Substitutions in a nanobody directed against a baseplate wedge subunit

The surface covered by the nanobody was largely helical. One target helix presented acidic side chains alongside hydrophobic ones, a second helix lay beside it, and the N-terminal segment bordered the site. The target was a baseplate wedge subunit, possibly a single domain of it, and the binder was a VHH of 120 residues. All structures and binding outcomes described here were computed, and none was measured experimentally.

Target sequence: MKEVNLYTGYIDKRDIPRVEDIVSDMINLYSEPPVLAEKIRDALYHAFFRVYIVDVIKHDRSVTNEDYDYEIRVEEASPTHVNFNTYGKFY

Starting nanobody sequence: EVQLVESGGGLVQPGGSLRLSCTTSTSLSSLNIVGWYRQAPGKQRELVASIFRFGYLLYADSMKGRFTISRDNARNTVFLEMNNLTTEDTAVYYCNAQRRVGRYSADKYWGQGTQVTVSS

A model of the two together, with the target as the first chain:
């Protein structure tokens, strides 16, 4: 069982459960961060017809005390977010 | 518990085609992912193709263009059409299904496998 910290940004709250389902599906097929990020982006584009920014960090918990095996960030890429920084300071 | 029964394997000449079938004991709509893996002698089991409940199709890069995954929900069956086969496609092909049971976890089910042998 993988422990995952999923961070989402600029995603309609009604869509978050489906985003989580898709991330879950991909994490059960791929383990390496570059491939996993690519597959998540592709699956989300298929499901929503939107471009997402996906970052994946994998931890080796056998040698670290991290609480989770993965940290995953999923943010919607949109023209309305062009002035937005990573802390969400613009509407 | 989900049971998976593969069929359609066999001996085929290079350049030939086969269609594998995987029949599931439960509705395909209850399974998040159904897919095909293969294992050649002396090699690790590798993903060939998957079909997701939401309709997404995923292929291993080396299989694109030659293999096609599809499903028939009415018959609880997932298919793998394999074309232009080579000796490098010789392997046991396994059906796999995943049913989500929690956040980021799934129960995984495997069939017994069907042998595909490509030989002249």
């Amino acid at each position: 069982m993988k422990e995952v910290n999923l961070y989402t940004g600029y995603i309609d709250k009604r869509d978050i459960p489906r985003v989580e389902d898709i991330v879950s599906d991909m994490i059960n097929l791929y383990s390496e961060p570059p491939v996993l990020a690519e597959k998540i982006r592709d699956a989300l584009y298929h499901a929503f017809f939107r471009v997402y920014i996906v970052d994946v960090i994998k931890h080796d918990r056998s040698v670290t005390n991290e609480d989770y095996d993965y940290e995953i960030r999923v943010e919607e890429a949109s023209p309305t977010h062009v002035n937005f920084n990573t802390y969400g300071k613009f509407y | 518990e989900v049971q998976l029964v593969e069929s359609g394997g066999g001996l085929v000449q290079p350049g030939g085609s086969l269609r594998l079938s995987c029949t599931t004991s439960t509705s395909l709509s209850s399974l998040n992912i159904v897919g095909w893996y293969r294992q050649a002698p002396g090699k690790q089991r590798e993903l060939v193709a998957s079909i997701f409940r939401f309709g997404y199709l995923l292929y291993a890069d080396s299989m694109k263009g030659r293999f096609t995954i599809s499903r028939d929900n009415a018959r609880n069956t997932v298919f793998l059409e394999m074309n232009n086969l080579t000796t490098e496609d010789t392997a046991v092909y396994y059906c796999n299904a995943q049913r989500r049971v929690g956040r980021y976890s799934a129960d995984k089910y495997w069939g017994q496998g069907t042998q595909v042998t490509v030989s002249s």

Residues are numbered sequentially along each chain, without an antibody numbering scheme. Each mutant was made from, and compared with, the best design so far, termed the template. Substitutions always refer to the nanobody.

In the presence of Tyr56Thr and Arg103Lys, predicted binding appeared greatly diminished. Tyr56, in CDR2, had rested against target Met26, Asp42, Ala43 and His46, while Arg103, in CDR3, had formed a salt bridge with target Glu20. The mutant could not be placed reliably on the target. Lysine retains the positive charge, whereas threonine offers much less surface than tyrosine, making position 56 the likelier cause, although the pair was not separated.

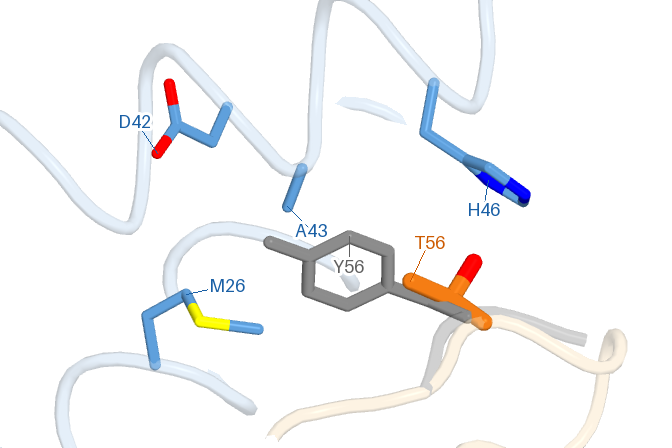
Tyr56Thr laid onto the template's pose near target Met26, Asp42, Ala43 and His46, with the old side chain gray, the new one orange and target residues blue. Here and below, any dashes link polar atoms that lie close in one sampled model; the discussion ignores those that don't recur across predictions.

The modelled interaction between the target and the Arg100Phe mutant suffered severely. This CDR3 arginine had lain against target Asp21 and formed a salt bridge with it, and no dependable complex was obtained after its replacement. A hydrophobic ring cannot pair with a carboxylate and was probably ill suited to this acidic stretch of helix.

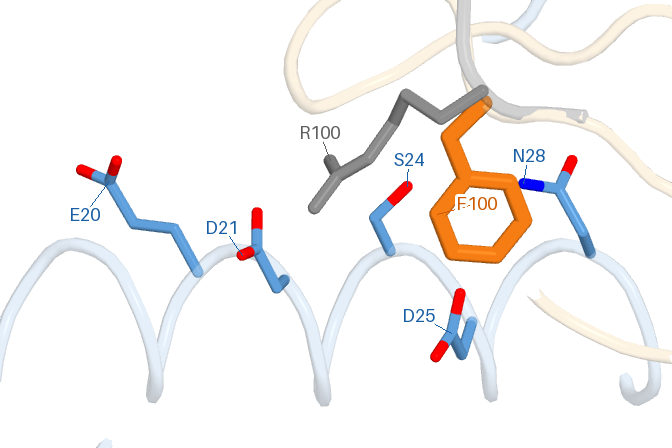
Arg100Phe laid onto the template's pose near target Asp21, Ser24 and Asp25.

Ile33Val with Phe52Gly was predicted to be highly detrimental relative to the template. Ile33, in CDR1, had contacted target Asp25 and Leu29, and Phe52, in CDR2, had covered the same residues along with Met26. The mutant's position on the target was uncertain. Both substitutions removed hydrophobic bulk from one patch, with glycine eliminating an entire ring, so the patch was presumably left poorly covered.

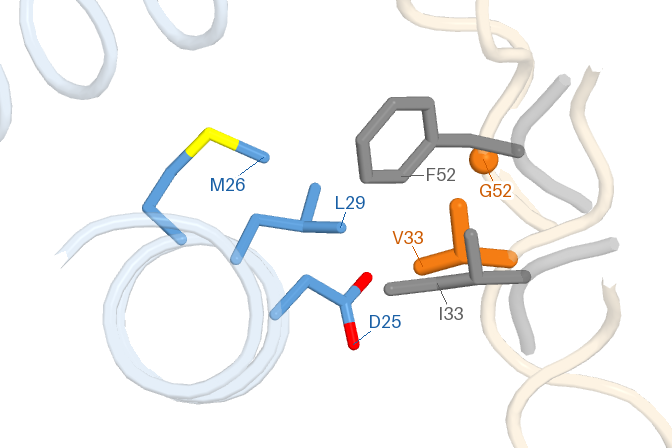
Ile33Val and Phe52Gly beside target Asp25, Met26 and Leu29.

For Leu58Asp with Tyr59His, the model expected binding to rise. In CDR2, Leu58 had simply leaned on target Tyr30, whereas Asp58 hydrogen-bonded to that tyrosine and reached target Lys39 to form a salt bridge. Position 59 made no persistent target contact before or after. Elsewhere, nanobody Leu47 gained contact with target Leu29, and nanobody Phe54 with target Met26 and Ala43. A carboxylate between a hydroxyl and an amine offered a plausible explanation, though an indirect effect of His59 could not be excluded. Both substitutions entered the template.

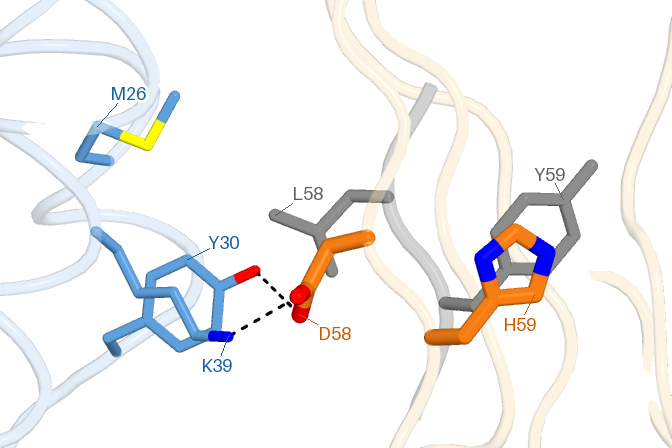
Leu58Asp and Tyr59His with target Met26, Tyr30 and Lys39.

With Tyr56Asp and Arg100Ala present, predicted binding appeared sharply diminished. In the new template, Arg100 formed salt bridges with target Asp21 and Asp25 and a hydrogen bond to the Asp21 backbone, none of which alanine could supply. Asp56 meanwhile replaced a ring with a negative charge near target Asp42. Either change might have explained why no convincing binding mode emerged.

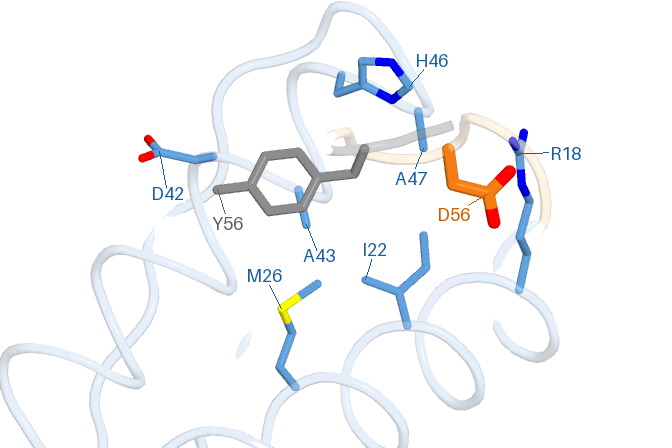
Tyr56Asp laid onto the template's pose near target Met26, Asp42, Ala43 and His46.

The computed interaction of the target with the Arg100Asn and Arg103Lys mutant suffered. Lys103 preserved the salt bridge to target Glu20. Asn100 hydrogen-bonded to target Asp25 and Asn28 but gave up the arginine's salt bridges and its hold on Asp21. Neutral hydrogen bonds thus seemed an incomplete replacement for charge pairing, although the lysine may also have contributed. The template was kept.

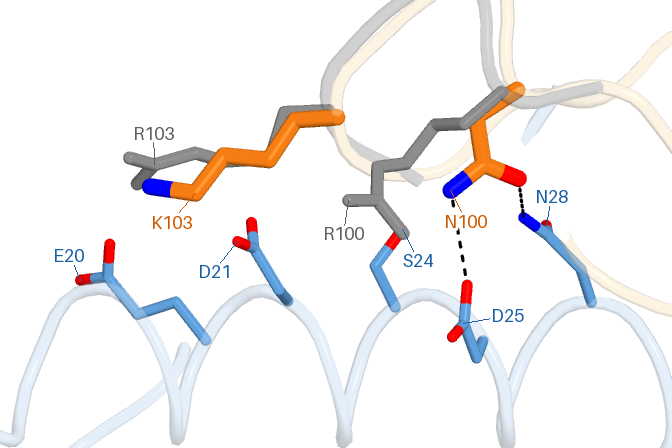
Arg100Asn and Arg103Lys with target Glu20, Asp21, Asp25 and Asn28.

Phe52Ile with Tyr104Lys was likely, by prediction, to be very detrimental to binding. Tyr104, in CDR3, had nestled against target Val4, Ser24 and Ile27, with its backbone hydrogen-bonded to Ser24. The mutant yielded no trustworthy arrangement. Lysine brought a charge to a largely nonpolar site, while branched isoleucine may not have reproduced the flat face of Phe52; their effects could not be distinguished.

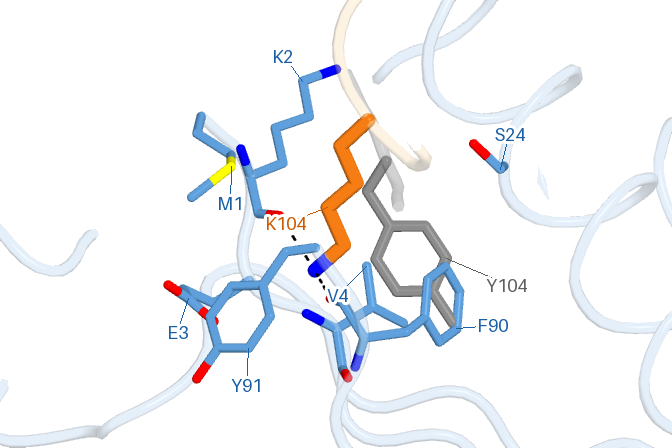
Tyr104Lys near target Lys2, Val4 and Ser24.

For Ile33His with Ser105Thr, the model expected binding to hold roughly steady. His33 kept the contact with target Leu29 and lost that with Asp25. Thr105, in CDR3, only grazed target Met1 and Asn28, as serine had. Position 33 therefore seemed not to require an aliphatic side chain. Neither substitution was retained.

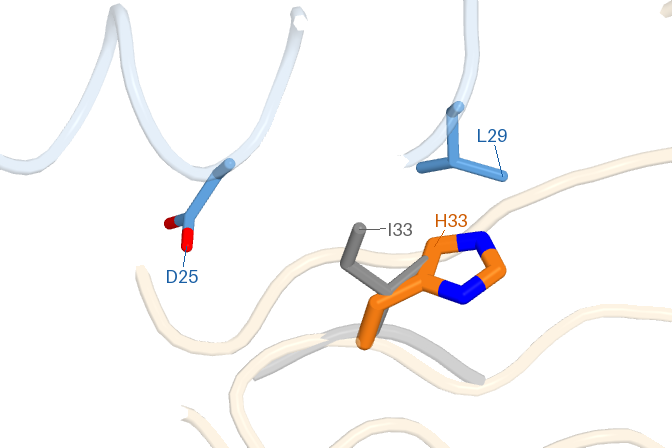
Ile33His beside target Asp25 and Leu29.

In the presence of Asn32Trp and Tyr104Trp, modelled binding appeared diminished. Position 32, in CDR1, remained in marginal contact with target Asp25. Trp104 kept the tyrosine's packing partners, extended to target Leu6 and Val23, and moved its backbone hydrogen bond from target Ser24 to Asn28. Nanobody Arg103 gained a backbone hydrogen bond to Ser24, but Arg100 no longer packed against target Asp21. The larger ring may have displaced CDR3, or Trp32 may have been unfavorable; in either case, broader contact did not yield a better design.

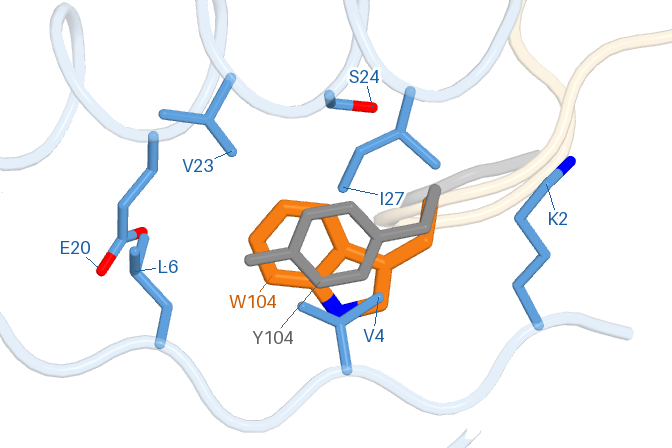
Tyr104Trp among target Val4, Leu6, Val23, Ser24 and Ile27.

The predicted interaction between the target and the Tyr56Ile mutant suffered heavily, and the complex could no longer be modelled with confidence. This single substitution isolated position 56. Hydrophobicity alone was evidently insufficient, which suggested that the tyrosine's length and flat shape were needed to span target Met26, Ala43 and His46. The same reasoning fitted the earlier threonine and aspartate mutants.

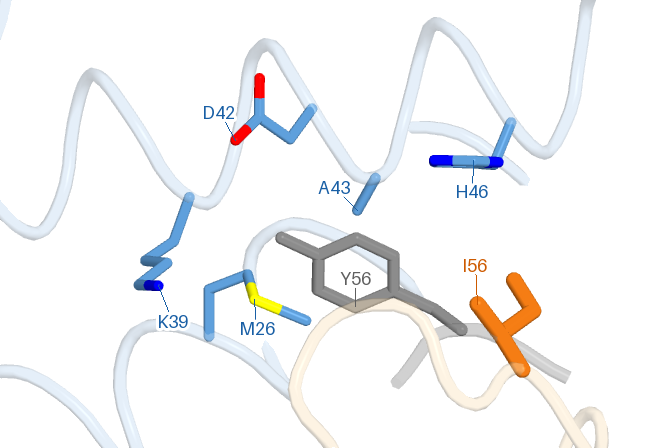
Tyr56Ile near target Met26, Asp42, Ala43 and His46.

Relative to the template, Phe52Asp with Tyr104Gly was predicted to be strongly detrimental. The former put a carboxylate where a ring had met target Asp25, Met26 and Leu29, and the latter removed the side chain covering target Val4 and Ile27. No reliable placement was found, plausibly owing to charge repulsion, lost packing or both.

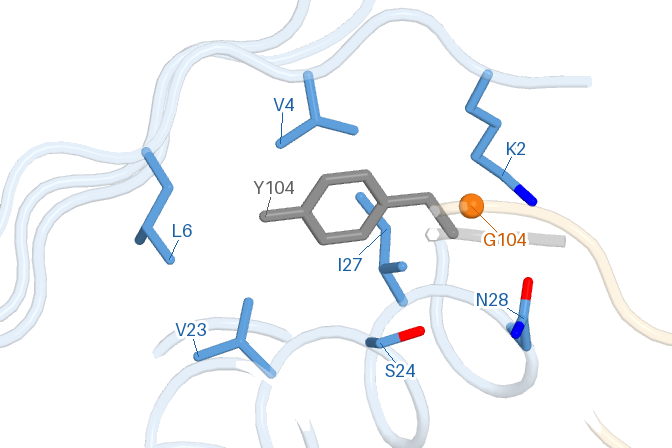
Tyr104Gly laid onto the template's pose near target Val4, Ser24 and Ile27.

For Phe52Trp with Phe54Trp, the model expected binding to fall steeply. Phe54, in CDR2, had occupied the surface formed by target Ile22, Met26, Ala43 and His46, sharing Met26 with Phe52. The mutant had no well-defined binding mode. Enlarging these neighboring rings together may have crowded the interface, but the result did not show whether either was acceptable alone.

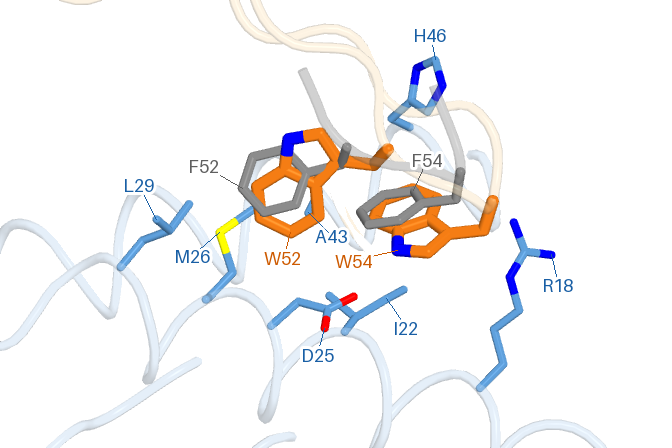
Phe52Trp and Phe54Trp with target Ile22, Asp25, Met26, Leu29 and His46.

With Gly55Pro and Tyr56Phe, predicted binding appeared greatly reduced, and the nanobody's placement became uncertain. Gly55 had only brushed target His46, but glycine permits backbone angles that proline forbids, so the CDR2 turn may have been distorted. Phe56 kept the ring and lacked only the hydroxyl, whose importance remained unresolved.

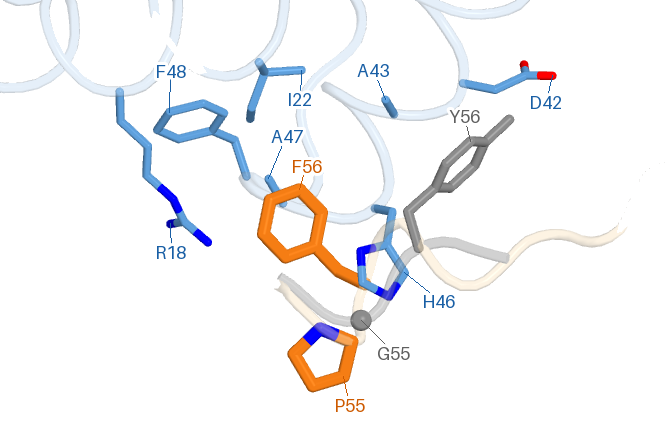
Gly55Pro and Tyr56Phe laid onto the template's pose near target Asp42, Ala43 and His46.

The computed interaction with the Ser50Arg and Gly55Gln mutant suffered greatly. These CDR2 residues had made only glancing contact, with target Leu29 and His46 respectively, so lost contacts did not explain the absence of a credible complex. Arginine may have lacked room beside Leu29, or glutamine may have strained the turn.

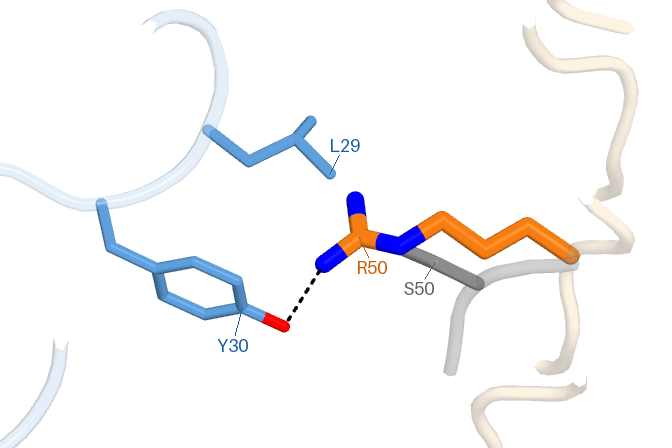
Ser50Arg beside target Leu29 and Tyr30.

Tyr104Phe was predicted to be approximately neutral for binding. Phe104 retained the packing against target Val4, Ser24 and Ile27 and the backbone hydrogen bond to Ser24, and it also reached target Leu6. The hydroxyl thus appeared dispensable, with the ring supplying the useful surface. The template kept its tyrosine.

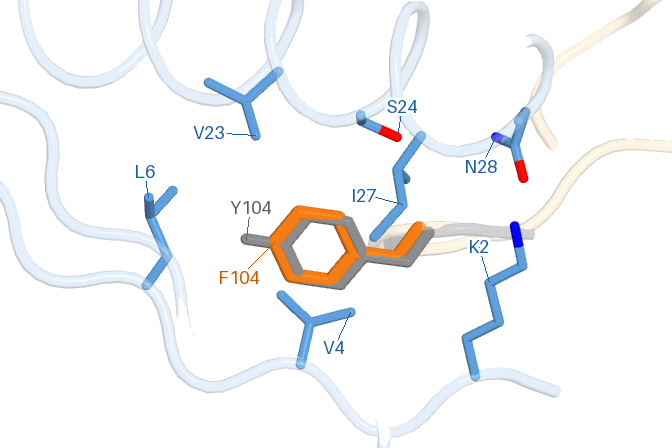
Tyr104Phe among target Val4, Leu6, Ser24 and Ile27.

For Gly55Asn with Gln98Ser, the model expected binding to fall. Asn55 remained at the fringe of target His46. Gln98, in CDR3, had hydrogen-bonded to the backbone of target Asn28, whereas the shorter serine made no lasting contact. Nanobody Lys108 took up a hydrogen bond to that backbone and nanobody Asn32 settled against target Asp25, apparently without compensating. Loss of the glutamine's reach or of the glycine's flexibility could have been responsible.

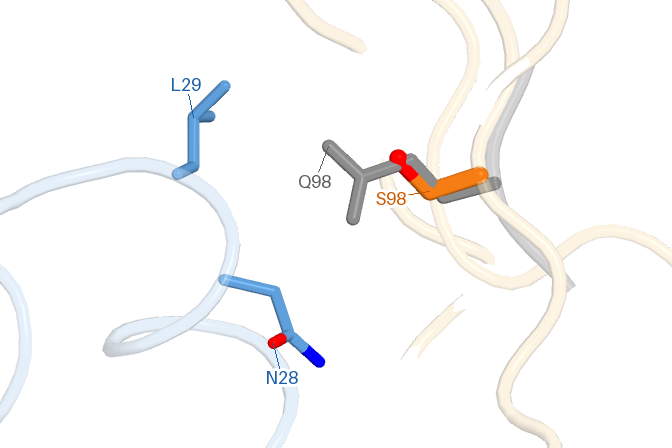
Gln98Ser near target Asn28 and Leu29.

In the presence of Ile33Arg and Ser105Asp, predicted binding appeared enhanced. Arg33 contacted target Leu29 but no longer Asp25. Where Ser105 had scarcely met the target, Asp105 lay against Met1 and hydrogen-bonded to the backbone of Lys2. The rest of CDR3 adjusted: Arg100 and the Arg103 backbone gained hydrogen bonds to target Ser24, and the Tyr104 backbone switched from Ser24 to target Lys2. Closer engagement of the target's N-terminal segment was a plausible cause, although neither substitution was tested alone. Both were carried forward.

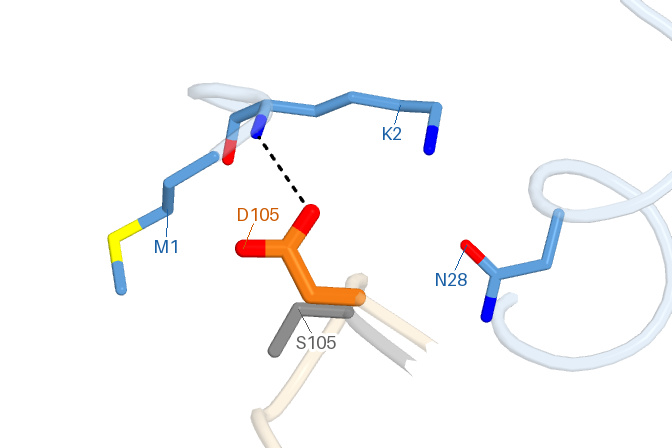
Ser105Asp with target Met1, Lys2 and Asn28.

The modelled interaction between the target and the Phe54Trp mutant benefited. Trp54 kept the contacts with target Ile22, Ala43 and His46, exchanged Met26 for Ala47, and hydrogen-bonded to target Asp25. Nanobody Asn32 lost its own hydrogen bond to Asp25, and nanobody Tyr56 lost contact with target Asp42. The indole probably suited this site because it combines a broad nonpolar face with a hydrogen-bond donor. The earlier double tryptophan result therefore more likely reflected Trp52 or the combination, though the templates differed. Trp54 joined the template.

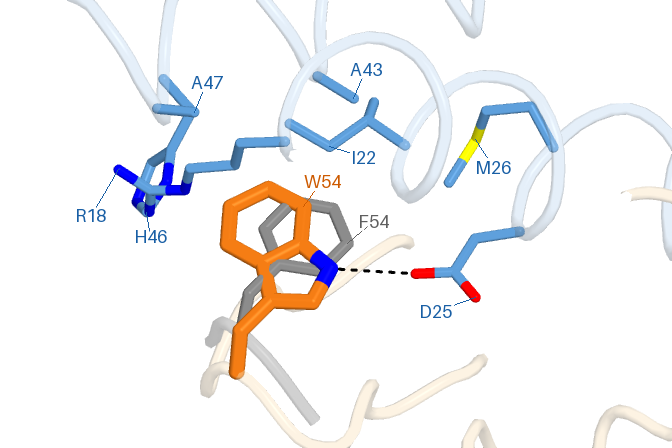
Phe54Trp among target Ile22, Asp25, Ala43, His46 and Ala47.

Arg33His was likely, according to the model, to be neutral relative to the template. Histidine contacted target Leu29 as arginine had, and nanobody Lys108 gained a hydrogen bond to the backbone of target Asn28. This tolerance suggested that the earlier gain owed more to Asp105 than to the charge of Arg33. The template was unchanged.

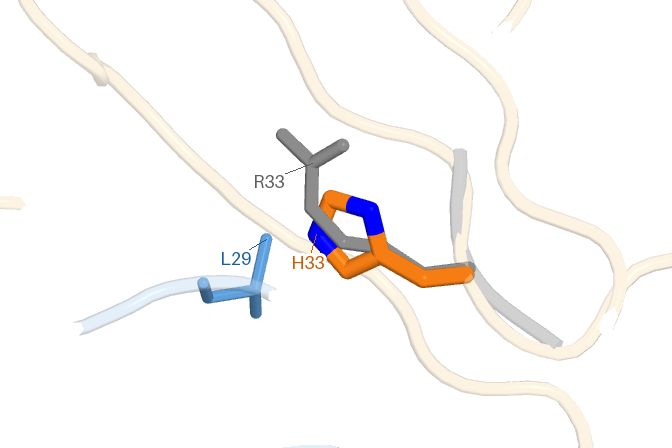
Arg33His beside target Leu29.

The best design overall thus carried Ile33Arg, Phe54Trp, Leu58Asp, Tyr59His and Ser105Asp. It was predicted to bind far better than the starting nanobody, and its interface was modelled with confidence, including a salt bridge between nanobody Asp105 and target Lys2.

Final nanobody sequence: EVQLVESGGGLVQPGGSLRLSCTTSTSLSSLNRVGWYRQAPGKQRELVASIFRWGYLDHADSMKGRFTISRDNARNTVFLEMNNLTTEDTAVYYCNAQRRVGRYDADKYWGQGTQVTVSS

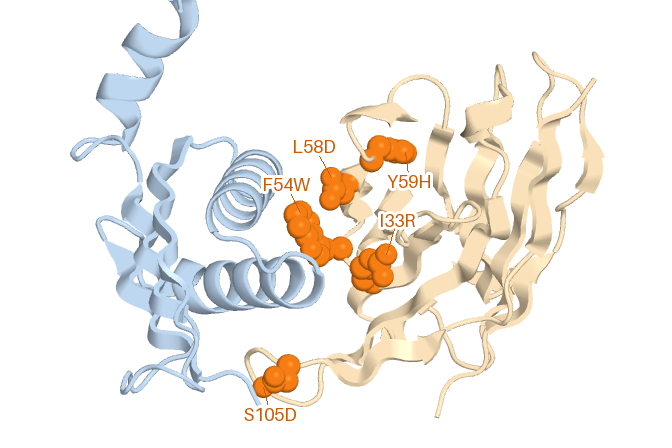
The whole final complex, with the target pale blue, the nanobody pale orange and side chains differing from the start as orange spheres.

Taken together, the predictions favored an aromatic CDR2 against the target's helices: phenylalanine at 52 over Asp25 and Met26, tryptophan at 54 against Ile22, Ala43, His46 and Ala47 with a hydrogen bond to Asp25, and tyrosine at 56 across Met26, Ala43 and His46. In CDR3, either tyrosine or phenylalanine served at 104 to cover target Val4 and Ile27. Around these rings, the preferred designs matched the target's charges, with arginine at 100 for Asp21, a basic residue at 103 for Glu20, and aspartates at 58 for Tyr30 and Lys39 and at 105 for the N-terminal segment. Position 33 accepted varied side chains that reached target Leu29.

The predictions disfavored uncharged residues at nanobody position 100 and non-aromatic ones at 56. Judging only from paired substitutions, they also argued against replacing Phe52 or Gly55, enlarging Ser50, shortening Gln98, introducing tryptophans at both 32 and 104, or removing the ring at 104.